# Designing a minibinder against a DUF3846 domain-containing protein

The surface covered by the binder centres on a group of β-strands that expose leucine and aromatic side chains, with a helix at one side and acidic residues around the rim. It belongs to a DUF3846 domain-containing protein from unclassified Caudoviricetes. The binder is an 83-residue minibinder that lays its third helix and a long loop across this surface.

Target sequence: MTAQAKLLVVQPDGTAEVSTMNTDLATLKGIVGGFLEGLYAGDETFLLFNEEGKLKSLEPNHAADLVAADLVARNLGMKIAPWDVLAGPVIFCSVDEEGETRDVPGIALYAAAQLGLNLIEK

Starting binder sequence: MTLEELLRDPRGRRAVLRLARWLAYLERIRREHADNPWVQRAVRREYRRVAFVLRLILEAGGDDRIDDVRYRPREEDLYREPQ

This is the structural model for those sequences.
Amino acid sequence: MTAQAKLLVVQPDGTAEVSTMNTDLATLKGIVGGFLEGLYAGDETFLLFNEEGKLKSLEPNHAADLVAADLVARNLGMKIAPWDVLAGPVIFCSVDEEGETRDVPGIALYAAAQLGLNLIEK
Amino acid sequence: MTLEELLRDPRGRRAVLRLARWLAYLERIRREHADNPWVQRAVRREYRRVAFVLRLILEAGGDDRIDDVRYRPREEDLYREPQ
Repeated sequence: MTAQAKLLVVQPDGTAEVSTMNTDLATLKGIVGGFLEGLYAGDETFLLFNEEGKLKSLEPNHAADLVAADLVARNLGMKIAPWDVLAGPVIFCSVDEEGETRDVPGIALYAAAQLGLNLIEK
Repeated sequence: MTLEELLRDPRGRRAVLRLARWLAYLERIRREHADNPWVQRAVRREYRRVAFVLRLILEAGGDDRIDDVRYRPREEDLYREPQ
């Protein structure tokens, strides 16, 4: 029995989709196209992406970078984002105390919308 | 796979030891900065990230296609010091 969560997925071409899907690791790996890496963008938002994306020459994801940078700036934990460039598809979500992937926070959806991404609901 | 089963595999044991060292660092930071709510929030976020990485390691340990399970605790993800 696999839990579900509302995830925001931003593609390198700028496509941004919000949908509820299973959060098993196979599903998440299928979305990012490889092995998962996770980093926080601010207090609440967790980013999932391909940990080998830069080594595999995946396309830079400027839309995801802008959203993530905005989230970091809003939360004032660091002045500089902890990542260099996100590459490939990026999942925006949250993580519970058991390490399970949970719903994307409203602040991430707000940031994406404010930056002009067209959020497609599925 | 259980944690006990993971610890019997030398690769799993190394991965768990790396996480344990990161947890010990986080606990030290938590105690040294008890009065700083920004640090407390950052440490709580990192504990959840460690839990996520452990989930990855446990799932990989149960998959016969596991070549390597990677985790990368990133000290720069703590909102106190740029590297």

In the starting design, the binder's F52 and L56 meet the hydrophobic centre, while its R41, R45, R48, R55 and R70 form salt bridges with the rim. All structures here are computed, as is every verdict on whether binding rises, falls or holds steady; nothing is measured. Each candidate is made from the template, meaning the best design so far, and is compared with it.

## The middle of the third helix

The first candidate carries F52L, and the result is a large predicted loss of binding. In the template, F52 projects from the third helix onto the target's L36, F46 and L48. With leucine there, the binder cannot be placed reliably, so there are no new contacts to inspect. Leucine is still hydrophobic, which suggests that this patch needs the reach and broad face of the aromatic ring.

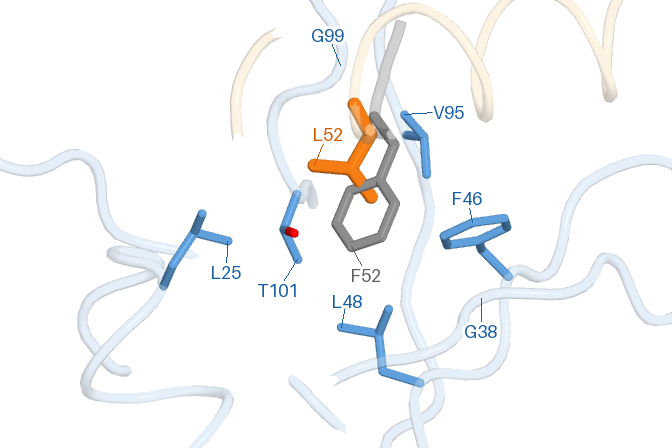
F52L laid onto the template's pose near target F46, L48 and V95, with the old side chain gray, the new one orange and target residues blue. In every panel, a dashed line is a polar contact in that particular model; the description keeps to bonds found in a majority of the models.

R48Y, one helical turn earlier, is predicted to diminish binding sharply. The arginine lies along the target's V95, D96 and E97, with a hydrogen bond to the backbone of V95 and a salt bridge to E97. The tyrosine candidate has no dependable pose. A stiff, neutral ring is probably a poor substitute for a flexible cation beside this acidic stretch.

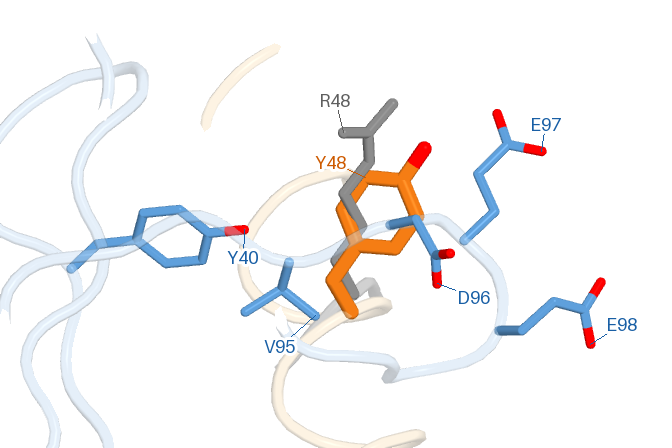
R48Y laid onto the template's pose, with target Y40 and V95 to E98.

## The long loop and the fourth helix

Combining V50I in the third helix with R72H in the long loop brings a predicted gain. Position 50 has no lasting contact with the target as either valine or isoleucine. R72 only grazes the target's E51, whereas H72 rests against both E37 and E51 and forms a hydrogen bond to E37.

The pose also shifts. Binder R48 gains contact with target Y40, and binder F52 with target L28 and V95, while binder R55 leaves target L25 and binder L56 leaves target L36. A compact histidine may fit the two glutamates better than a long arginine, but the isoleucine could contribute from within the binder, so neither change can take the credit alone. Both are carried into the new template.

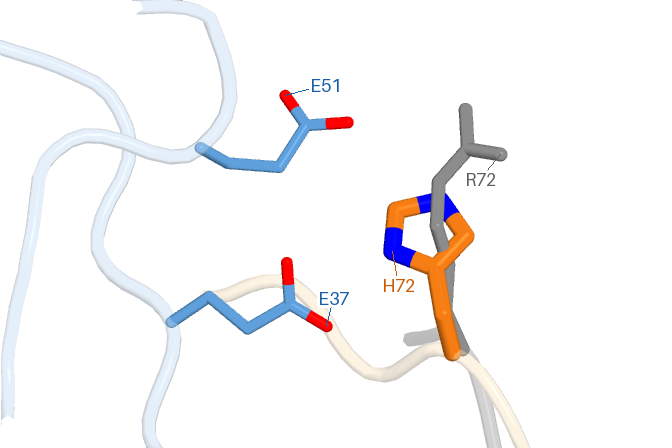
R72H beside target E37 and E51.

The next candidate, D77L in the fourth helix, shows a predicted loss. The aspartate hardly reaches the target's P82, and the leucine settles against both M78 and P82. However, the binder moves: its R48 loses target Y40 and its F52 loses target L28 and V95. Contacts seen in the starting design return instead, pairing binder A51, R55 and L56 with target E98, L25 and L36, respectively. The extra hydrophobic contact at the edge apparently does not make up for the altered seating of the main helix.

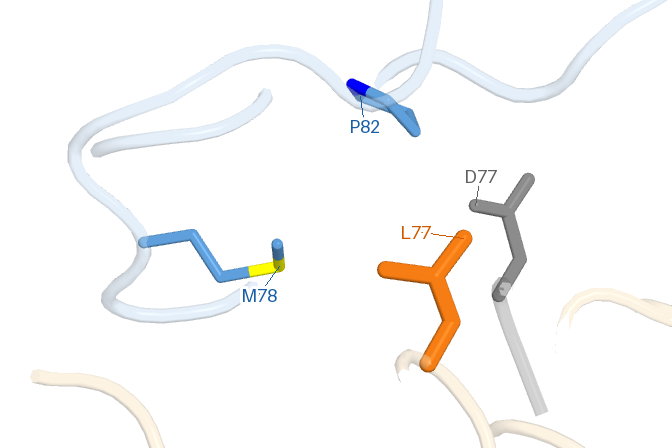
D77L with target M78 and P82.

Together, A51S and R74K are predicted to diminish binding greatly. In the template, A51 on the third helix brushes the target's E97, E98 and G99. R74, in the loop, lies against target L39 and hydrogen-bonds to the backbone of target P82. No trustworthy complex emerges for the candidate. Lysine keeps the charge but lacks arginine's flat, hydrogen-bonding head, and serine adds a polar group where there may be little room. Either could be responsible.

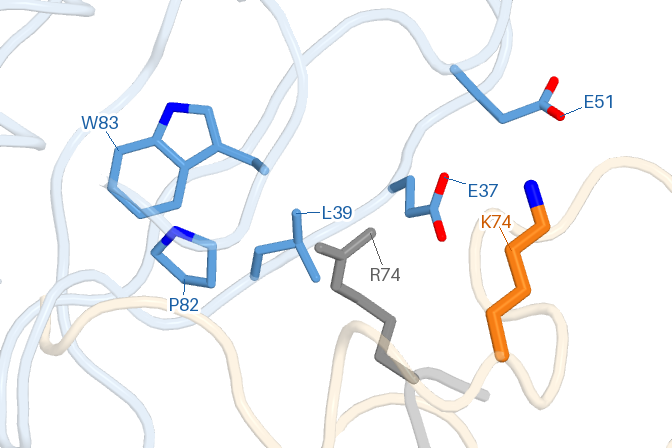
R74K laid onto the template's pose, with target E37, L39, E51, P82 and W83.

## The second helix, behind the contact face

With L23A in the binder's second helix comes a predicted loss. Neither side chain keeps up any contact with the target, yet the pose shifts, with the same exchange of contacts elsewhere as for D77L. Direct contacts do not explain this result. The leucine may help support the fold that presents the third helix.

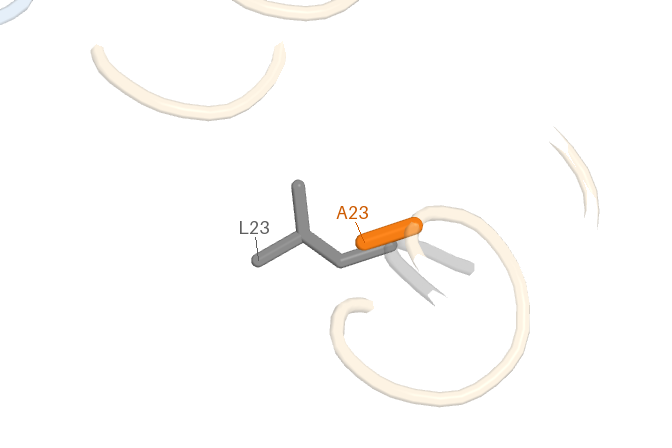
L23A, with no target residue near enough to draw.

## The far end of the third helix and the adjoining loop

E59D shortens an acidic side chain late in the third helix and gives a large predicted loss. The glutamate touches the target's D24, despite their like charges, and hydrogen-bonds to the backbone of target L25. The aspartate candidate cannot be positioned with confidence. With one methylene fewer, it may miss the backbone bond while still suffering repulsion from D24.

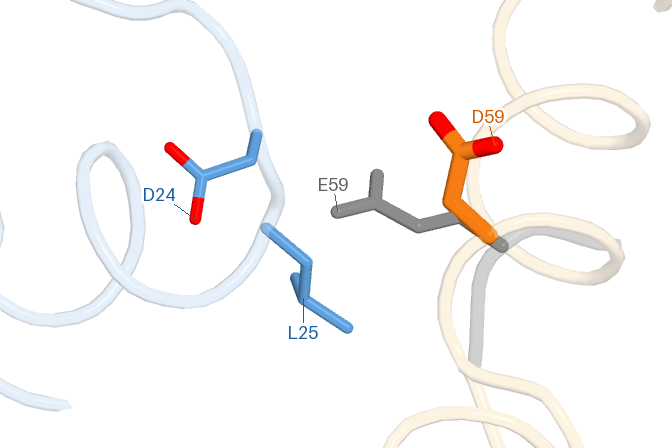
E59D laid onto the template's pose, next to target D24 and L25.

A51Q and A60V enlarge two alanines of the same helix, and the pair is predicted to diminish binding severely. In the template, A51 sits at the fringe of the target's E97 to G99 loop, and A60 just reaches target L25. The candidate yields no reliable pose. Crowding is a plausible cause, but although both candidates that alter A51 fare badly, each has a second change, so the need for alanine there is unproven.

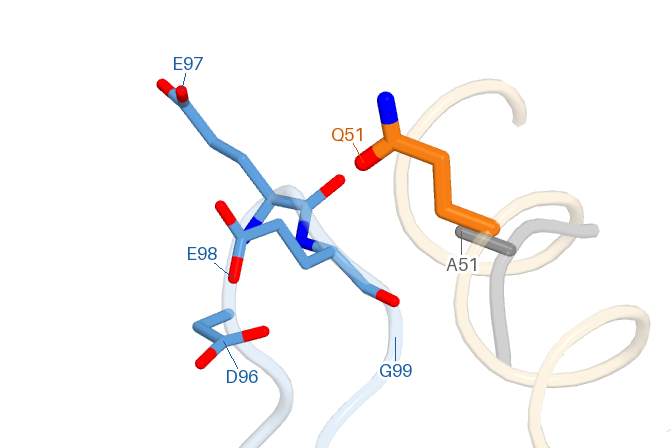
A51Q laid onto the template's pose, with target D96 to G99.

For R55Q with R70H, the outcome is a heavy predicted loss. Template R55 forms a salt bridge with the target's E100 and hydrogen bonds to T101 and the backbones of T23 and G99. Template R70 lies against target F35, pairs with target E51 and makes a backbone-to-backbone hydrogen bond with target L36. The candidate's placement is too uncertain to give contacts. Removing two positive charges from an acidic rim is a likely explanation, though their shares cannot be separated.

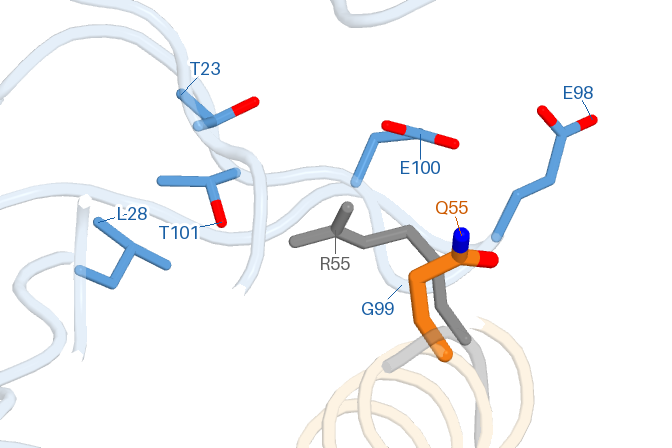
R55Q laid onto the template's pose, with target residues including T23, G99, E100 and T101.

Y71F, which removes a hydroxyl group in the long loop, is predicted to boost binding. Both rings make only glancing contact with the target's E37. Elsewhere, binder F52 loses its contact with target L36, and binder D68 its contact with target L25. These contacts do not account for the gain, which might arise from how the ring settles within the binder. F71 joins I50 and H72 in the template.

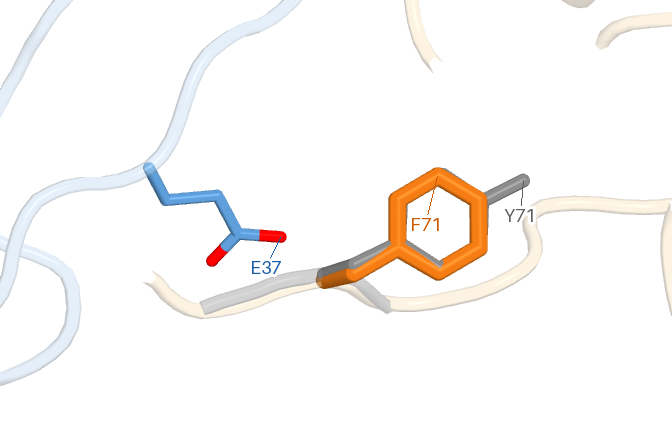
Y71F beside target E37.

Swapping leucine for its isomer in L56I produces a large predicted loss. L56 rests on the target's L25, while I56 rests on L36 instead. Binder A51 picks up target E98, and binder R55 and E59 pick up target L25. Further back along the helix, though, binder R41 and R49 lose their hydrogen bonds to the backbones of target N75 and G38, and binder R48 comes off target Y40. Isoleucine branches close to the backbone, and that shape may disturb the fit along the whole helix.

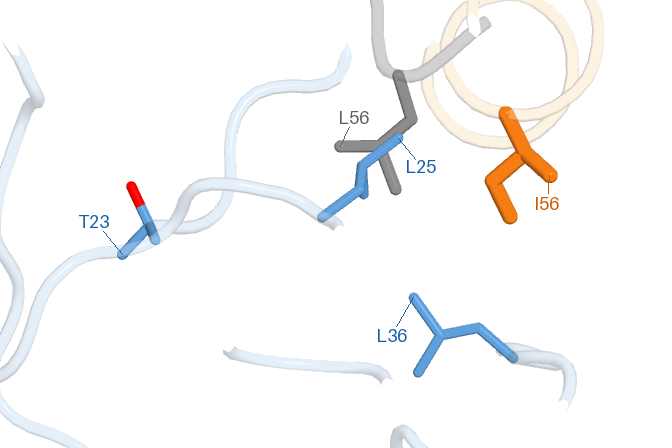
L56I with target T23, L25 and L36.

The loop change R74V is predicted to diminish binding by a wide margin. Arginine lies against the target's L39, but valine finds no stable partner. The pose shifts, and binder R41, R48 and R49 lose the same contacts as with L56I, while binder A51, R55 and L56 regain their starting contacts with target E98, L25 and L36. A long side chain at position 74 seems to help hold the binder's orientation. The earlier R74K candidate is consistent with a preference for arginine itself, though it does not isolate that change.

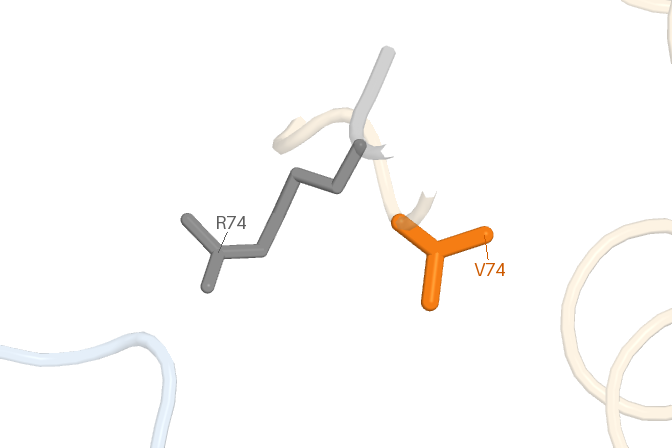
R74V, with the old binder laid onto the new pose and no target residue near enough to draw.

Back on the third helix, R55K leaves predicted binding about the same. Lysine keeps the contacts with the target's G99 and E100, including the salt bridge, but lacks arginine's hydrogen bonds to T101 and the G99 backbone. This suggests that a long, positively charged side chain matters more here than those bonds do. The template keeps R55.

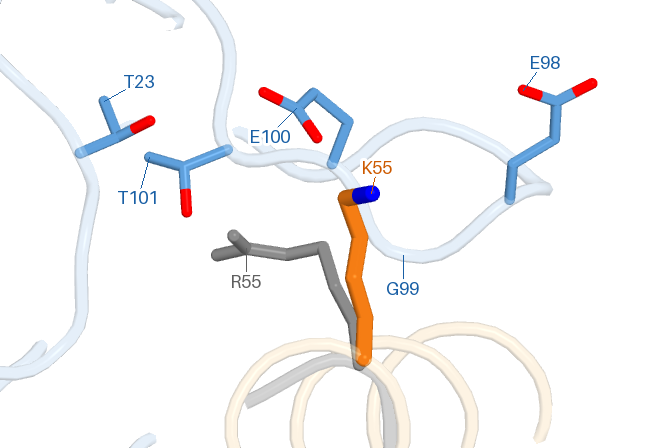
R55K with target T23 and E98 to T101.

## The C-terminal tail

E81Y, near the end of the binder, gives a predicted gain. The glutamate has no persistent contact with the target, and the tyrosine only skims target M78. Other residues adjust: the binder's own P82 now rests on target L76 and binder R41 gains a hydrogen bond to target N75, while binder R48 loses its bond to the backbone of target V95. Trading a negative charge for an aromatic ring may let the tail lie closer to this largely nonpolar edge. Y81 is carried forward.

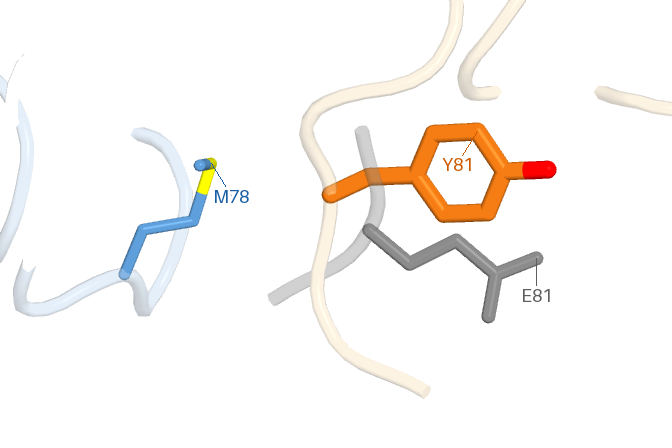
E81Y near target M78.

## The arginines of the third helix

R55A brings a steep predicted loss. In the current template, R55 lies against the target's G99 and E100 and forms a salt bridge with E100. With alanine, no convincing pose is found. Alanine has neither the reach nor the charge that lysine retains, so the two single changes together point to the pairing with E100 as this position's main role.

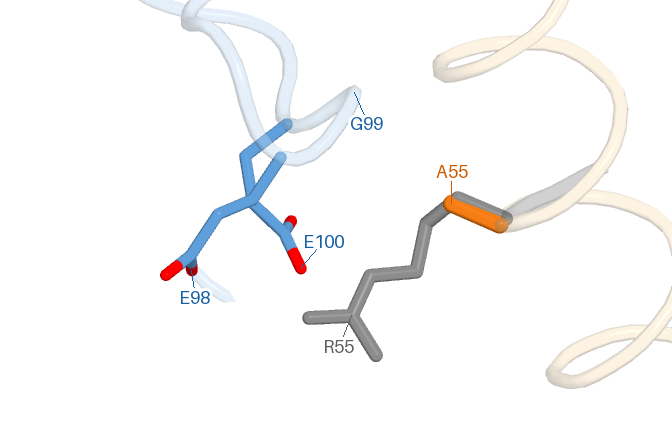
R55A laid onto the template's pose, with target E98, G99 and E100.

A candidate pairing R48Y with R49A is predicted to diminish binding drastically. Template R48 touches the target's Y40 and pairs with E97. Template R49 stretches over target L39 and F46 and hydrogen-bonds to the backbone of G38. The candidate has no well-defined place on the target. Since R48Y alone causes a large predicted loss in the starting design, this result does not show what R49A costs.

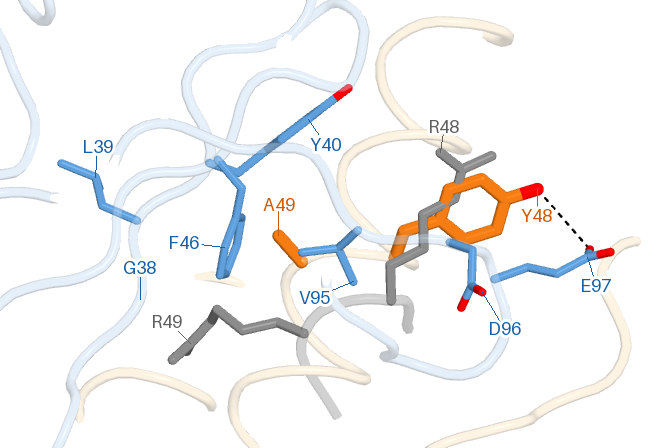
R48Y and R49A laid onto the template's pose, with target residues including G38, L39, Y40, F46 and E97.

## The whole interface

The best design overall is the E81Y candidate, which carries V50I, Y71F, R72H and E81Y. It shows a large predicted gain over the starting design, and its interface is modelled with confidence.

Final binder sequence: MTLEELLRDPRGRRAVLRLARWLAYLERIRREHADNPWVQRAVRREYRRIAFVLRLILEAGGDDRIDDVRFHPREEDLYRYPQ

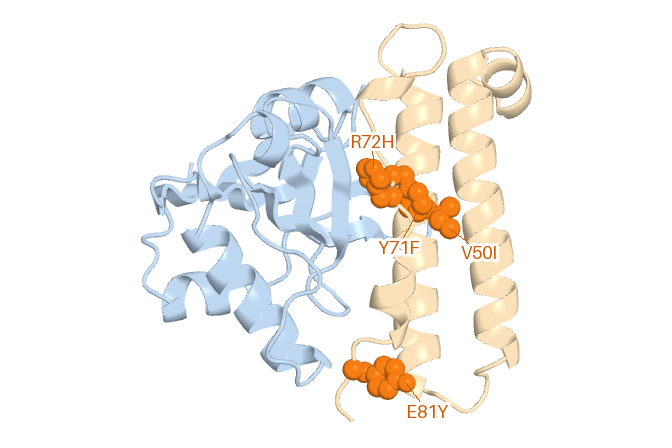
The final complex, with the target pale blue, the binder pale orange and the side chains that differ from the start as orange spheres.

The predictions favor a helix with a closely fitted hydrophobic centre flanked by long, positive side chains. At the centre, binder F52 covers the target's F46, L48 and V95, and binder L56 rests on target L25. Around them, position 48 favors arginine for target Y40 and E97, and position 55 accepts arginine or lysine for target E100. Binder R41 and R45 pair with target D43, and binder R49 reaches the backbone of target G38, though none of these three is tested alone.

In the long loop, the favored design has D68 and R70 bonding backbone to backbone with target L36, H72 against target E37 and E51, and R74 against target L39. The histidine's benefit is seen only together with I50. Phenylalanine at binder position 71 and tyrosine at 81 are also favored, despite little direct contact.

The predictions argue against shrinking the binder's F52, E59 or L23, changing the branching of its L56, or putting neutral side chains at positions 48, 55 and 74. They also warn against adding a hydrophobic contact at the edge, as with D77L, when it comes with the third helix slipping away from the target's Y40.